# Substitutions in a minibinder against an LmbE family protein

A surface rich in arginine and lysine poses an awkward chemical problem. Its charges invite acidic partners, but water competes for every exposed salt bridge, and the long side chains carry nonpolar carbon as well as charge. The site studied here, on an LmbE family protein from the Parcubacteria group, mixed such basic residues with tyrosines, leucines and several acids.

Target sequence: MSDLVLSRGRALVVVAHPDDETIWMGGTILANPQTKWTIFSLCRADDKDRAPKFRKVCKFLEVRAIITDLDDEEKLNLRESLPEIRQRIRKVVGSARFDYVFTHGYNGEYGHPRHRGVSRVVREMVRSGEIKTKQLLNFSYEFDERRNLCRPKKADIFLKLSLALFKKKQKVINEVYGFRKSTFEFKTLTKMEYFRTIKQRV

Starting binder, 80 residues: SDDDDEEDRLERQMDALDDVEIAGGDQRVINAAYRLFRQYSQLRSAGAAMSAAERQRLEQLRRQLNAYFRQLGIEPLVDR

The predicted pose of the binder on its target:
Amino acid sequence: MSDLVLSRGRALVVVAHPDDETIWMGGTILANPQTKWTIFSLCRADDKDRAPKFRKVCKFLEVRAIITDLDDEEKLNLRESLPEIRQRIRKVVGSARFDYVFTHGYNGEYGHPRHRGVSRVVREMVRSGEIKTKQLLNFSYEFDERRNLCRPKKADIFLKLSLALFKKKQKVINEVYGFRKSTFEFKTLTKMEYFRTIKQRV
Amino acid sequence: SDDDDEEDRLERQMDALDDVEIAGGDQRVINAAYRLFRQYSQLRSAGAAMSAAERQRLEQLRRQLNAYFRQLGIEPLVDR
Repeated sequence: MSDLVLSRGRALVVVAHPDDETIWMGGTILANPQTKWTIFSLCRADDKDRAPKFRKVCKFLEVRAIITDLDDEEKLNLRESLPEIRQRIRKVVGSARFDYVFTHGYNGEYGHPRHRGVSRVVREMVRSGEIKTKQLLNFSYEFDERRNLCRPKKADIFLKLSLALFKKKQKVINEVYGFRKSTFEFKTLTKMEYFRTIKQRV
Repeated sequence: SDDDDEEDRLERQMDALDDVEIAGGDQRVINAAYRLFRQYSQLRSAGAAMSAAERQRLEQLRRQLNAYFRQLGIEPLVDR
């Protein structure tokens, strides 16, 4: 297990929802301004409240924002969603090459089907060469049923956030996205951001 | 490492469970398996810090989960 070290290279963050980029890895993005970040949210392009906030957050972070309209209203089941996820990712990434790709863990952190679907499709596309990257990293969290919150799951790479960095993460969630401090989105924020490196098998 | 290899196995087993659900398997059995899988994974994260009671619980969860995996045609978890 080692501290996370990022180059000046290109990084793609592929998440299901606006806020996921901040909840699971916001400190890592903030701590690595030397990296060229693109944040891609699969869902909520058609959400007139959340999509503008996502763009405001990405502007504040000085990162590129991409958002699409993948169904988040349970109209598509898991099977139906996988090709829709793949199509949107393929259109966005094209022939681009990345040094890092970050996405959801296989467990979806708390089991959310869109997190699980995005995780699976990204992993498959990296292994097939449809997404060209040097490294694929998954968020490493698990759901604590007693607290109804996610907690960091120990993995091979991590970043411990300073108090200042943690407070910036909290500010983005509370003040820019507008989640009150009593919400899951705020209470689940942690000072440790863990990542699991995904082996690229052929 | 051994923990990374186990995580890879858990990832494959989650994918297998998802595949059974996609194919229209028995949702009651699938839901029970998801719940046990989550409990198993959470307890396992304690690693070497596990108490004897926690190791006993982990083995109980493994056996219960493997019974569901057998019903669903999924490869069972191995002993440690």

All structures and binding outcomes below came from a structure prediction model, and none was measured experimentally.

In the starting complex, the binder's first helix presented a row of acids to the target's Arg116, Arg120, Arg123, Arg196 and Lys199. Its second helix reached the target's Glu142 and Glu145. Each mutant was compared with the parent, meaning the best design up to that point.

## D8F

The D8F mutant ranked level with the parent and was not kept. In the binder's first helix, Asp8 had formed salt bridges with the target's Arg196 and Lys199, whereas Phe8 lay against target Arg201. Binder Asp4 picked up Lys199, so neighbouring acids may have partly covered the loss.

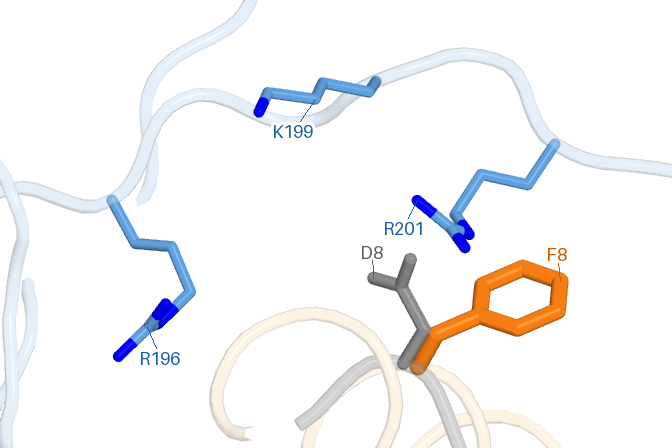
D8F near target Arg196, Lys199 and Arg201, with the old side chain gray, the new one orange and target residues blue. Each close-up shows one of several predicted models, with close polar atoms joined by dashes; the text goes by what most predictions agree on, which may be fewer bonds.

## M14V

Predicted affinity rose with M14V, which became the parent. Further along the first helix, Met14 had rested against Tyr106 and Asn107 in a target loop, and Val14 kept only Tyr106. Binder Asp4 also moved away from the like charge of target Asp156. A less flexible nonpolar side chain may have cost less to hold in place, but the contacts gave no clear explanation.

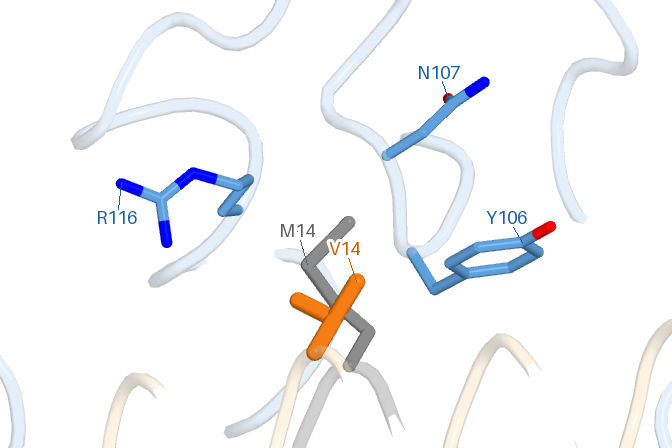
M14V with target Tyr106, Asn107 and Arg116.

## Q42N

Q42N was predicted to stabilize the complex and was carried forward. Gln42, in the binder's second helix, had touched target Asp144 and hydrogen-bonded to the backbone of Glu145. Asn42 bonded to the backbone of target Phe143 instead. The shorter amide plausibly suited the distance to this strand.

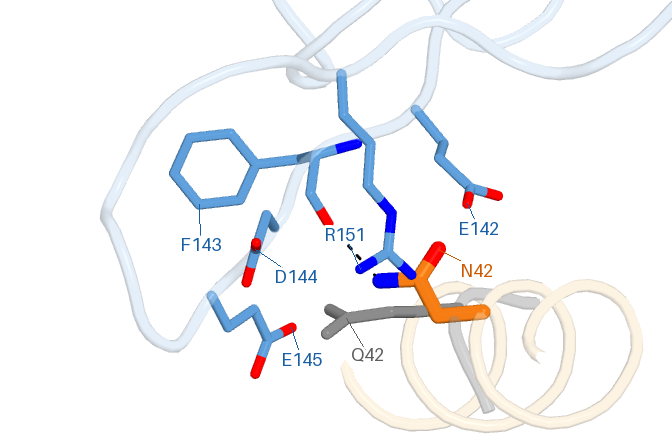
Q42N beside target Glu142, Phe143, Asp144, Glu145 and Arg151.

## E7D

The E7D mutant ranked worse and was dropped. Glu7, early in the binder's first helix, had hydrogen-bonded to target Tyr106, paired with Lys153 and leaned on Arg196. Asp7 preserved these interactions and added a salt bridge to Arg196, so its own contacts did not explain the decline. Aspartate's poorer helix propensity may have contributed, as may the return of binder Asp4 to the vicinity of target Asp156.

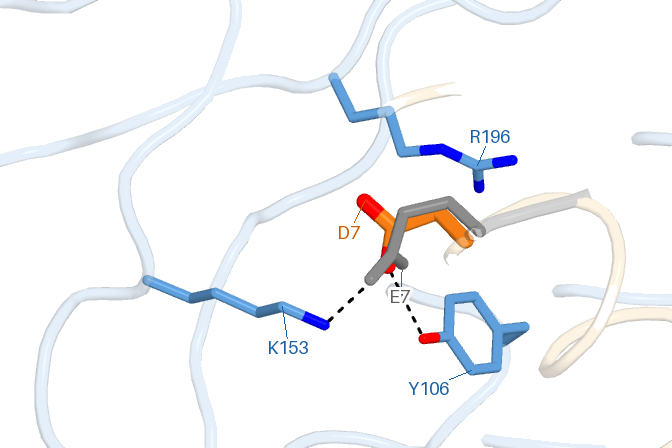
E7D with target Tyr106, Lys153 and Arg196.

## D18F

With D18F the binder was more likely to bind, by the model, and this mutant became the parent. Asp18, in the first helix, had touched target Leu78 and formed a salt bridge with Arg116. Phe18 spread across the target's helical residues Leu78, Leu82, Arg116, Gly117 and Arg120.

The leucines, the arginine stems and the space left by a glycine probably made a good nonpolar seat for a flat ring. The charges still found partners, since binder Glu21 took over Arg116 and binder Asp15 paired with Arg120.

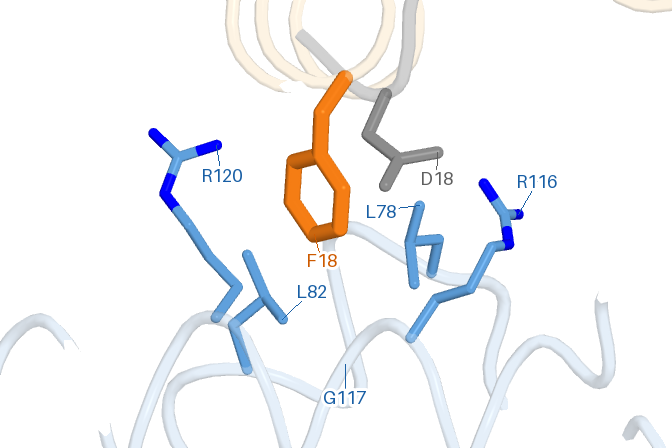
D18F among target Leu78, Leu82, Arg116, Gly117 and Arg120.

## E7R

Predicted affinity was essentially unchanged by E7R, and the parent stayed. Binder Arg7 gave up the glutamate's bonds to target Tyr106 and Lys153 and formed a salt bridge with Asp156. It remained against target Arg196 despite their like charges, while binder Asp4 gained a salt bridge to that arginine. An acid at position 7 thus appeared dispensable.

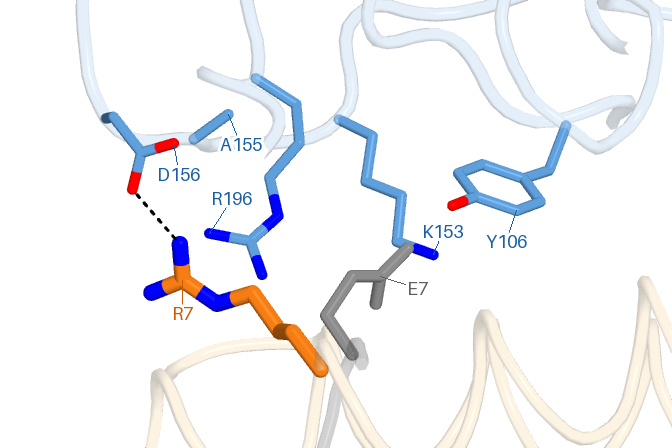
E7R with target Tyr106, Lys153, Ala155, Asp156 and Arg196.

## E7K

E7K neither raised nor lowered the ranking appreciably and was set aside. In place of the glutamate's polar contacts, binder Lys7 hydrogen-bonded to the backbone of target Lys154. Like glutamate and arginine, it lay along target Arg196, suggesting that its carbon chain mattered more than the sign of its charge.

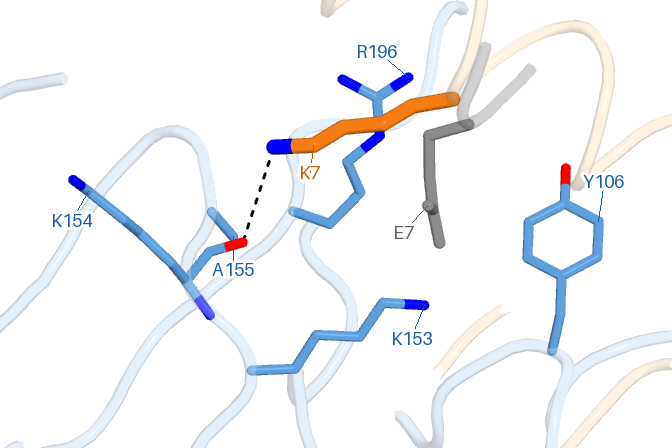
E7K with target Tyr106, Lys153, Lys154, Ala155 and Arg196.

## R38K

R38K was predicted to destabilize the complex and was not adopted. From the binder's second helix, Arg38 had lain against target Phe143 and Glu145, forming a salt bridge with the latter. Lys38 only grazed target Tyr110 and Glu145. The charge was conserved, so arginine's longer reach and broad guanidinium group were probably what served here.

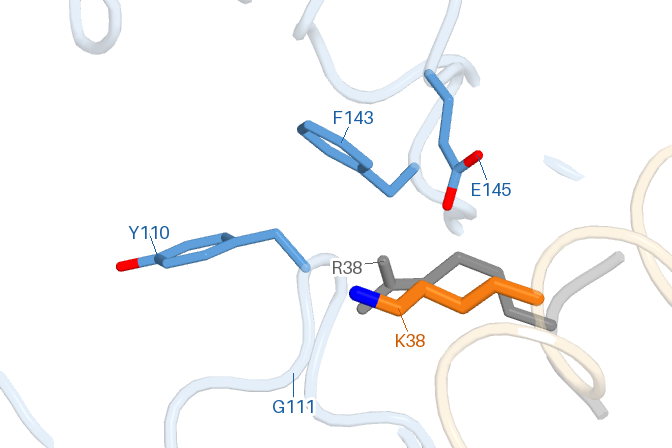
R38K near target Tyr110, Gly111, Phe143 and Glu145.

## Y34A

The model rated Y34A about as likely to bind as the parent, which was retained. Tyr34, in the binder's second helix, had touched and hydrogen-bonded to target Arg116, while Ala34 made no lasting contact. The ring may have added little because binder Phe18 and Glu21 already engaged that arginine.

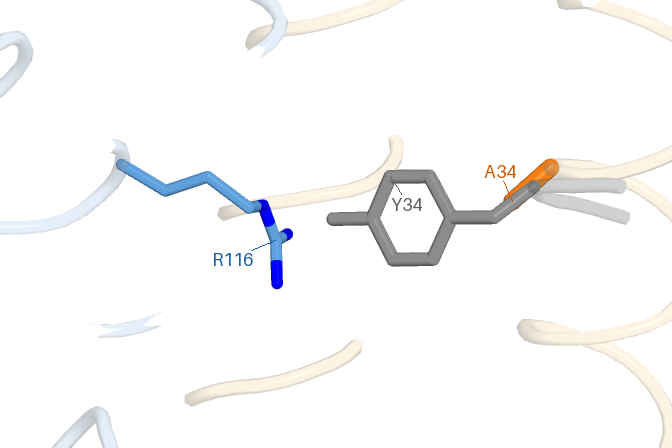
Y34A beside target Arg116.

## E21D, I22H and F37H

Together, E21D, I22H and F37H ranked far worse and were discarded. In the parent, binder Glu21 had touched target Leu78 and paired with Arg116, Ile22 had nestled against Leu78, Arg79 and Leu82, and Phe37 had met Tyr106 from the second helix. The model could not place the mutant reliably, so its contacts were unknown. Shortening an acid and making two nonpolar residues more polar could each have hurt, and this mutant could not separate the effects.

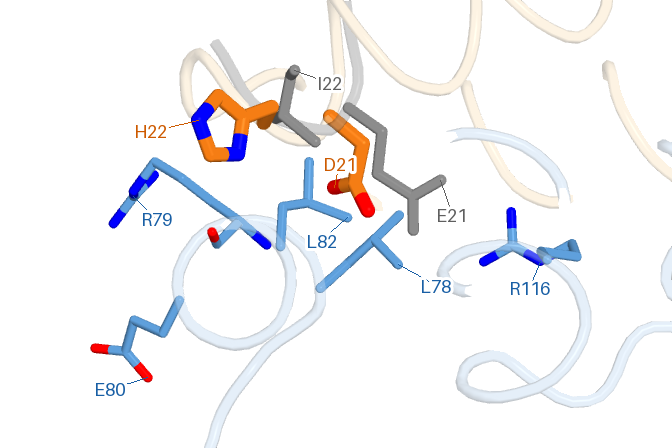
I22H and E21D, with the mutant laid onto the parent's pose, near target Leu78, Arg79, Glu80, Leu82 and Arg116.

## I22E

Predicted affinity fell sharply with I22E, and the parent stayed. Binder Ile22 had covered target Leu78, Arg79 and Leu82, with a backbone hydrogen bond to Arg79. With glutamate there, the model found no dependable binding arrangement. Although an arginine was close, the cost of stripping water from a carboxylate beside two leucines probably outweighed any attraction.

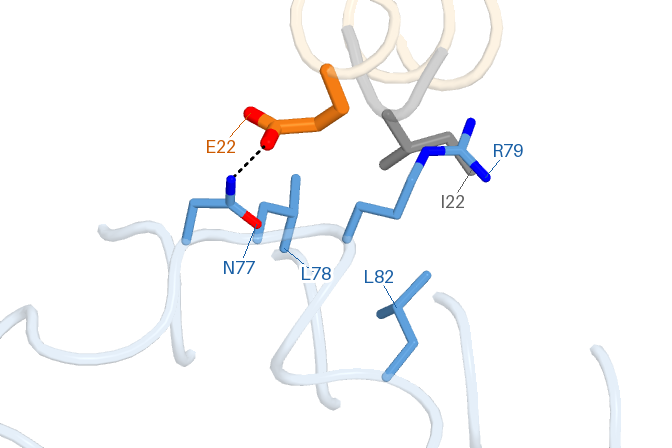
I22E with target Asn77, Leu78, Arg79 and Leu82.

## F18M

F18M left the binder less likely to bind, by the model, and was not kept. Met18 retained target Leu78 and Arg120 but lost the ring's contacts with Leu82, Arg116 and Gly117. Binder Glu21 also lost its salt bridge to Arg116. A slender, flexible chain apparently could not cover the same surface.

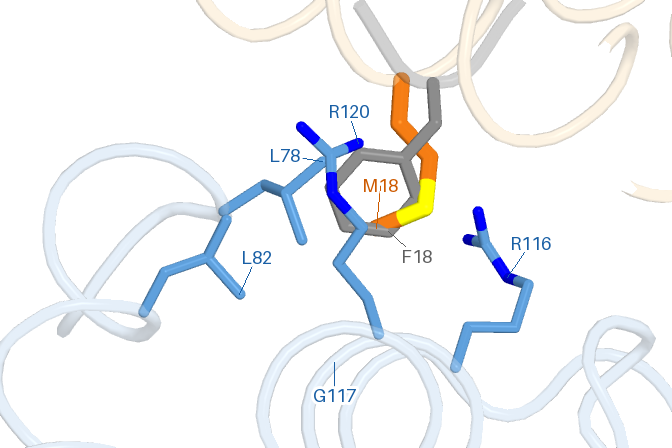
F18M among target Leu78, Leu82, Arg116, Gly117 and Arg120.

## F18Y

The F18Y mutant ranked far below the parent and was dropped. Binder Tyr18 still reached target Leu78, Arg116 and Arg120, but no longer Leu82 or Gly117. The added hydroxyl may have been too bulky or too polar for the seat and displaced the ring. Aromatic character alone was not enough.

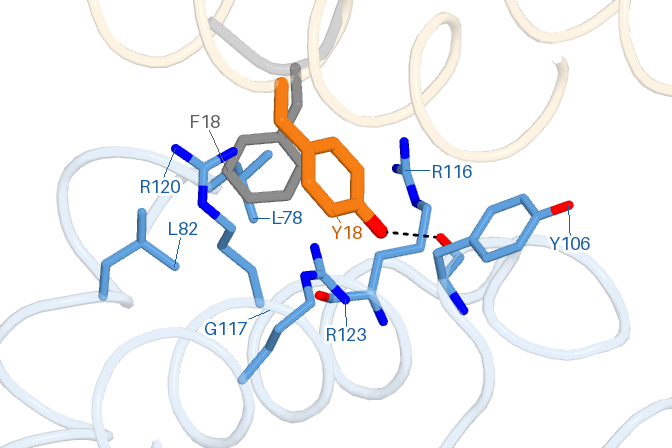
F18Y with target Leu78, Leu82, Tyr106, Arg116, Gly117, Arg120 and Arg123.

## F18L

F18L was predicted to destabilize the complex severely, so Phe18 remained. Like methionine, binder Leu18 touched only target Leu78 and Arg120, and the contacts did not show why it fared worse than methionine. All three replacements for phenylalanine lost Leu82 and Gly117, which pointed to a need for shape as well as hydrophobicity.

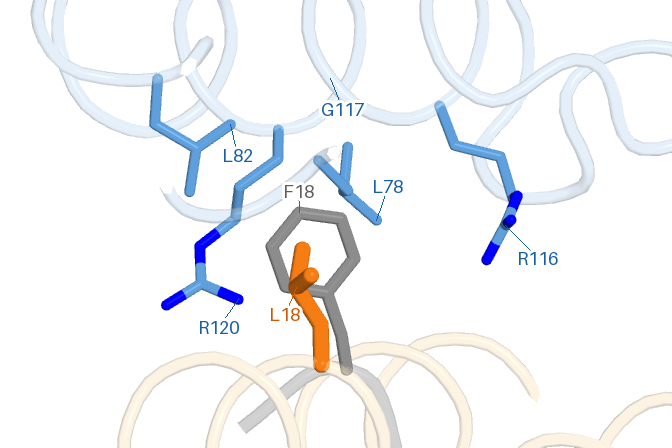
F18L among target Leu78, Leu82, Arg116, Gly117 and Arg120.

## D5G

D5G made no real difference to predicted affinity and was not carried forward. Near the binder's N-terminus, the parent's Asp5 had only brushed target Lys199, and Gly5 had no persistent partner. This edge of the interface seemed to have little to lose.

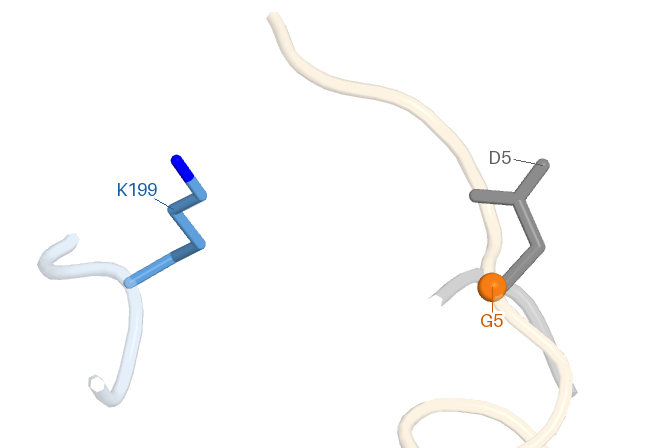
D5G near target Lys199.

## E21D

On its own, E21D ranked much worse, and the parent was kept. Binder Glu21 had both rested on target Leu78 and formed a salt bridge with Arg116. Asp21, one methylene shorter, lost the bridge and scarcely reached the leucine, so length appeared essential to both roles. This substitution could have sufficed to sink the earlier triple mutant, though that did not show the histidines were harmless.

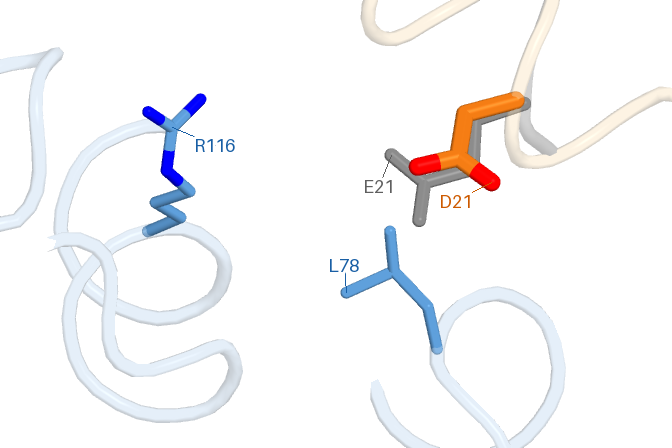
E21D with target Leu78 and Arg116.

## R38Y

Predicted affinity fell with R38Y, which was not adopted. Binder Tyr38 left the arginine's partners, target Phe143 and Glu145, to lie on Gly111 and hydrogen-bond to the backbones of Asn107 and Gly111. Binder Arg35 and Gln39 took up Glu145, but Asn42 traded its bond to the Phe143 backbone for one to target Arg151. The new contacts apparently did not make up for those lost.

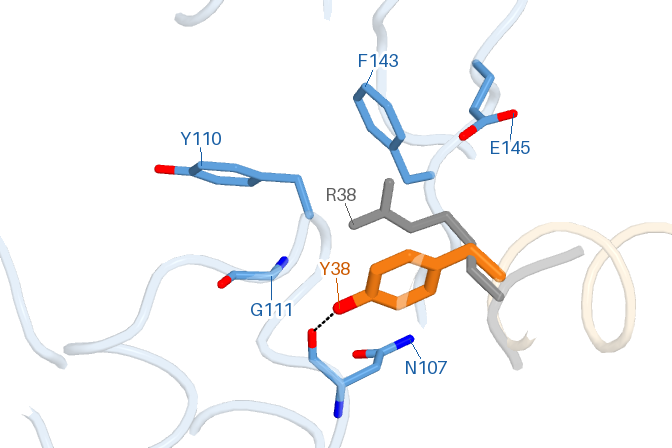
R38Y with target Asn107, Tyr110, Gly111, Phe143 and Glu145.

## E7L, Q13S and V14L

Combining E7L, Q13S and V14L was predicted to stabilize the complex, and the mutant replaced the parent. All three sat in the binder's first helix. Leu7 shed the glutamate's bonds to target Tyr106 and Lys153 but stayed against Arg196. Ser13, like Gln13, had no regular contact with the target. Leu14 kept target Tyr106 and added Asn107.

Elsewhere, binder Asp4 paired with target Arg196, while binder Glu11 lost Arg123 and Phe37 lost Tyr106. Leucine's nonpolar surface and high helix propensity may have helped, but no substitution was tested alone, so none could be credited.

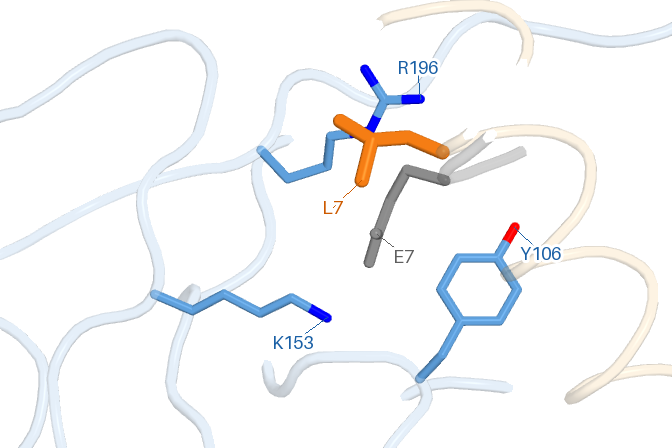
E7L with target Tyr106, Lys153 and Arg196.

## The resulting design

That mutant was the best overall. It ranked far better than the starting binder and had a confidently predicted interface. Relative to the start, it carried E7L, Q13S, M14L, D18F and Q42N.

Final binder: SDDDDELDRLERSLDALFDVEIAGGDQRVINAAYRLFRQYSNLRSAGAAMSAAERQRLEQLRRQLNAYFRQLGIEPLVDR

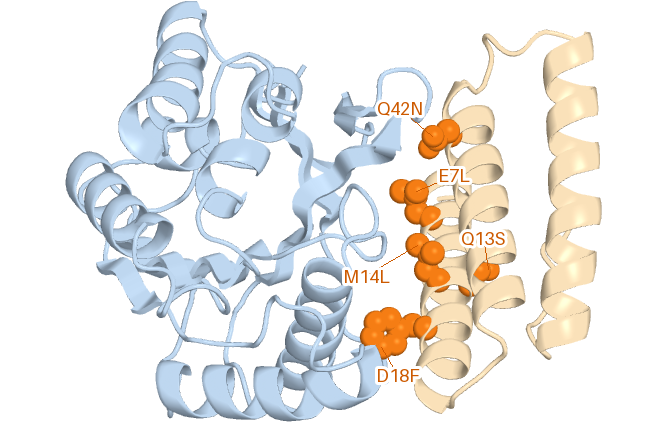
The whole final complex, with the target pale blue, the binder pale orange and side chains that differ from the start as orange spheres.

## What this target wants from a binder

The predictions favored a nonpolar core on the target's Leu78, Leu82 and Gly117, with acids around it to meet the arginines. Binder positions 18, 21 and 22 were the most sensitive. They favored phenylalanine at 18, the full reach of glutamate at 21 and nonpolar isoleucine at 22. On the second helix, the model preferred Arg38 against target Phe143 and Glu145, and Asn42 at the Phe143 backbone.

Binder position 14 did well with valine or, in combination, leucine against target Tyr106. Position 7 accepted long side chains of either charge, and leucine in that same combination, along target Arg196. Single substitutions at binder positions 5, 8 and 34 made little difference.

The predictions argued against aspartate at 7 or 21, glutamate at 22, lysine or tyrosine at 38, and aspartate, methionine, leucine or tyrosine at 18. Even on this highly charged site, a matching charge was no substitute for the right length and shape.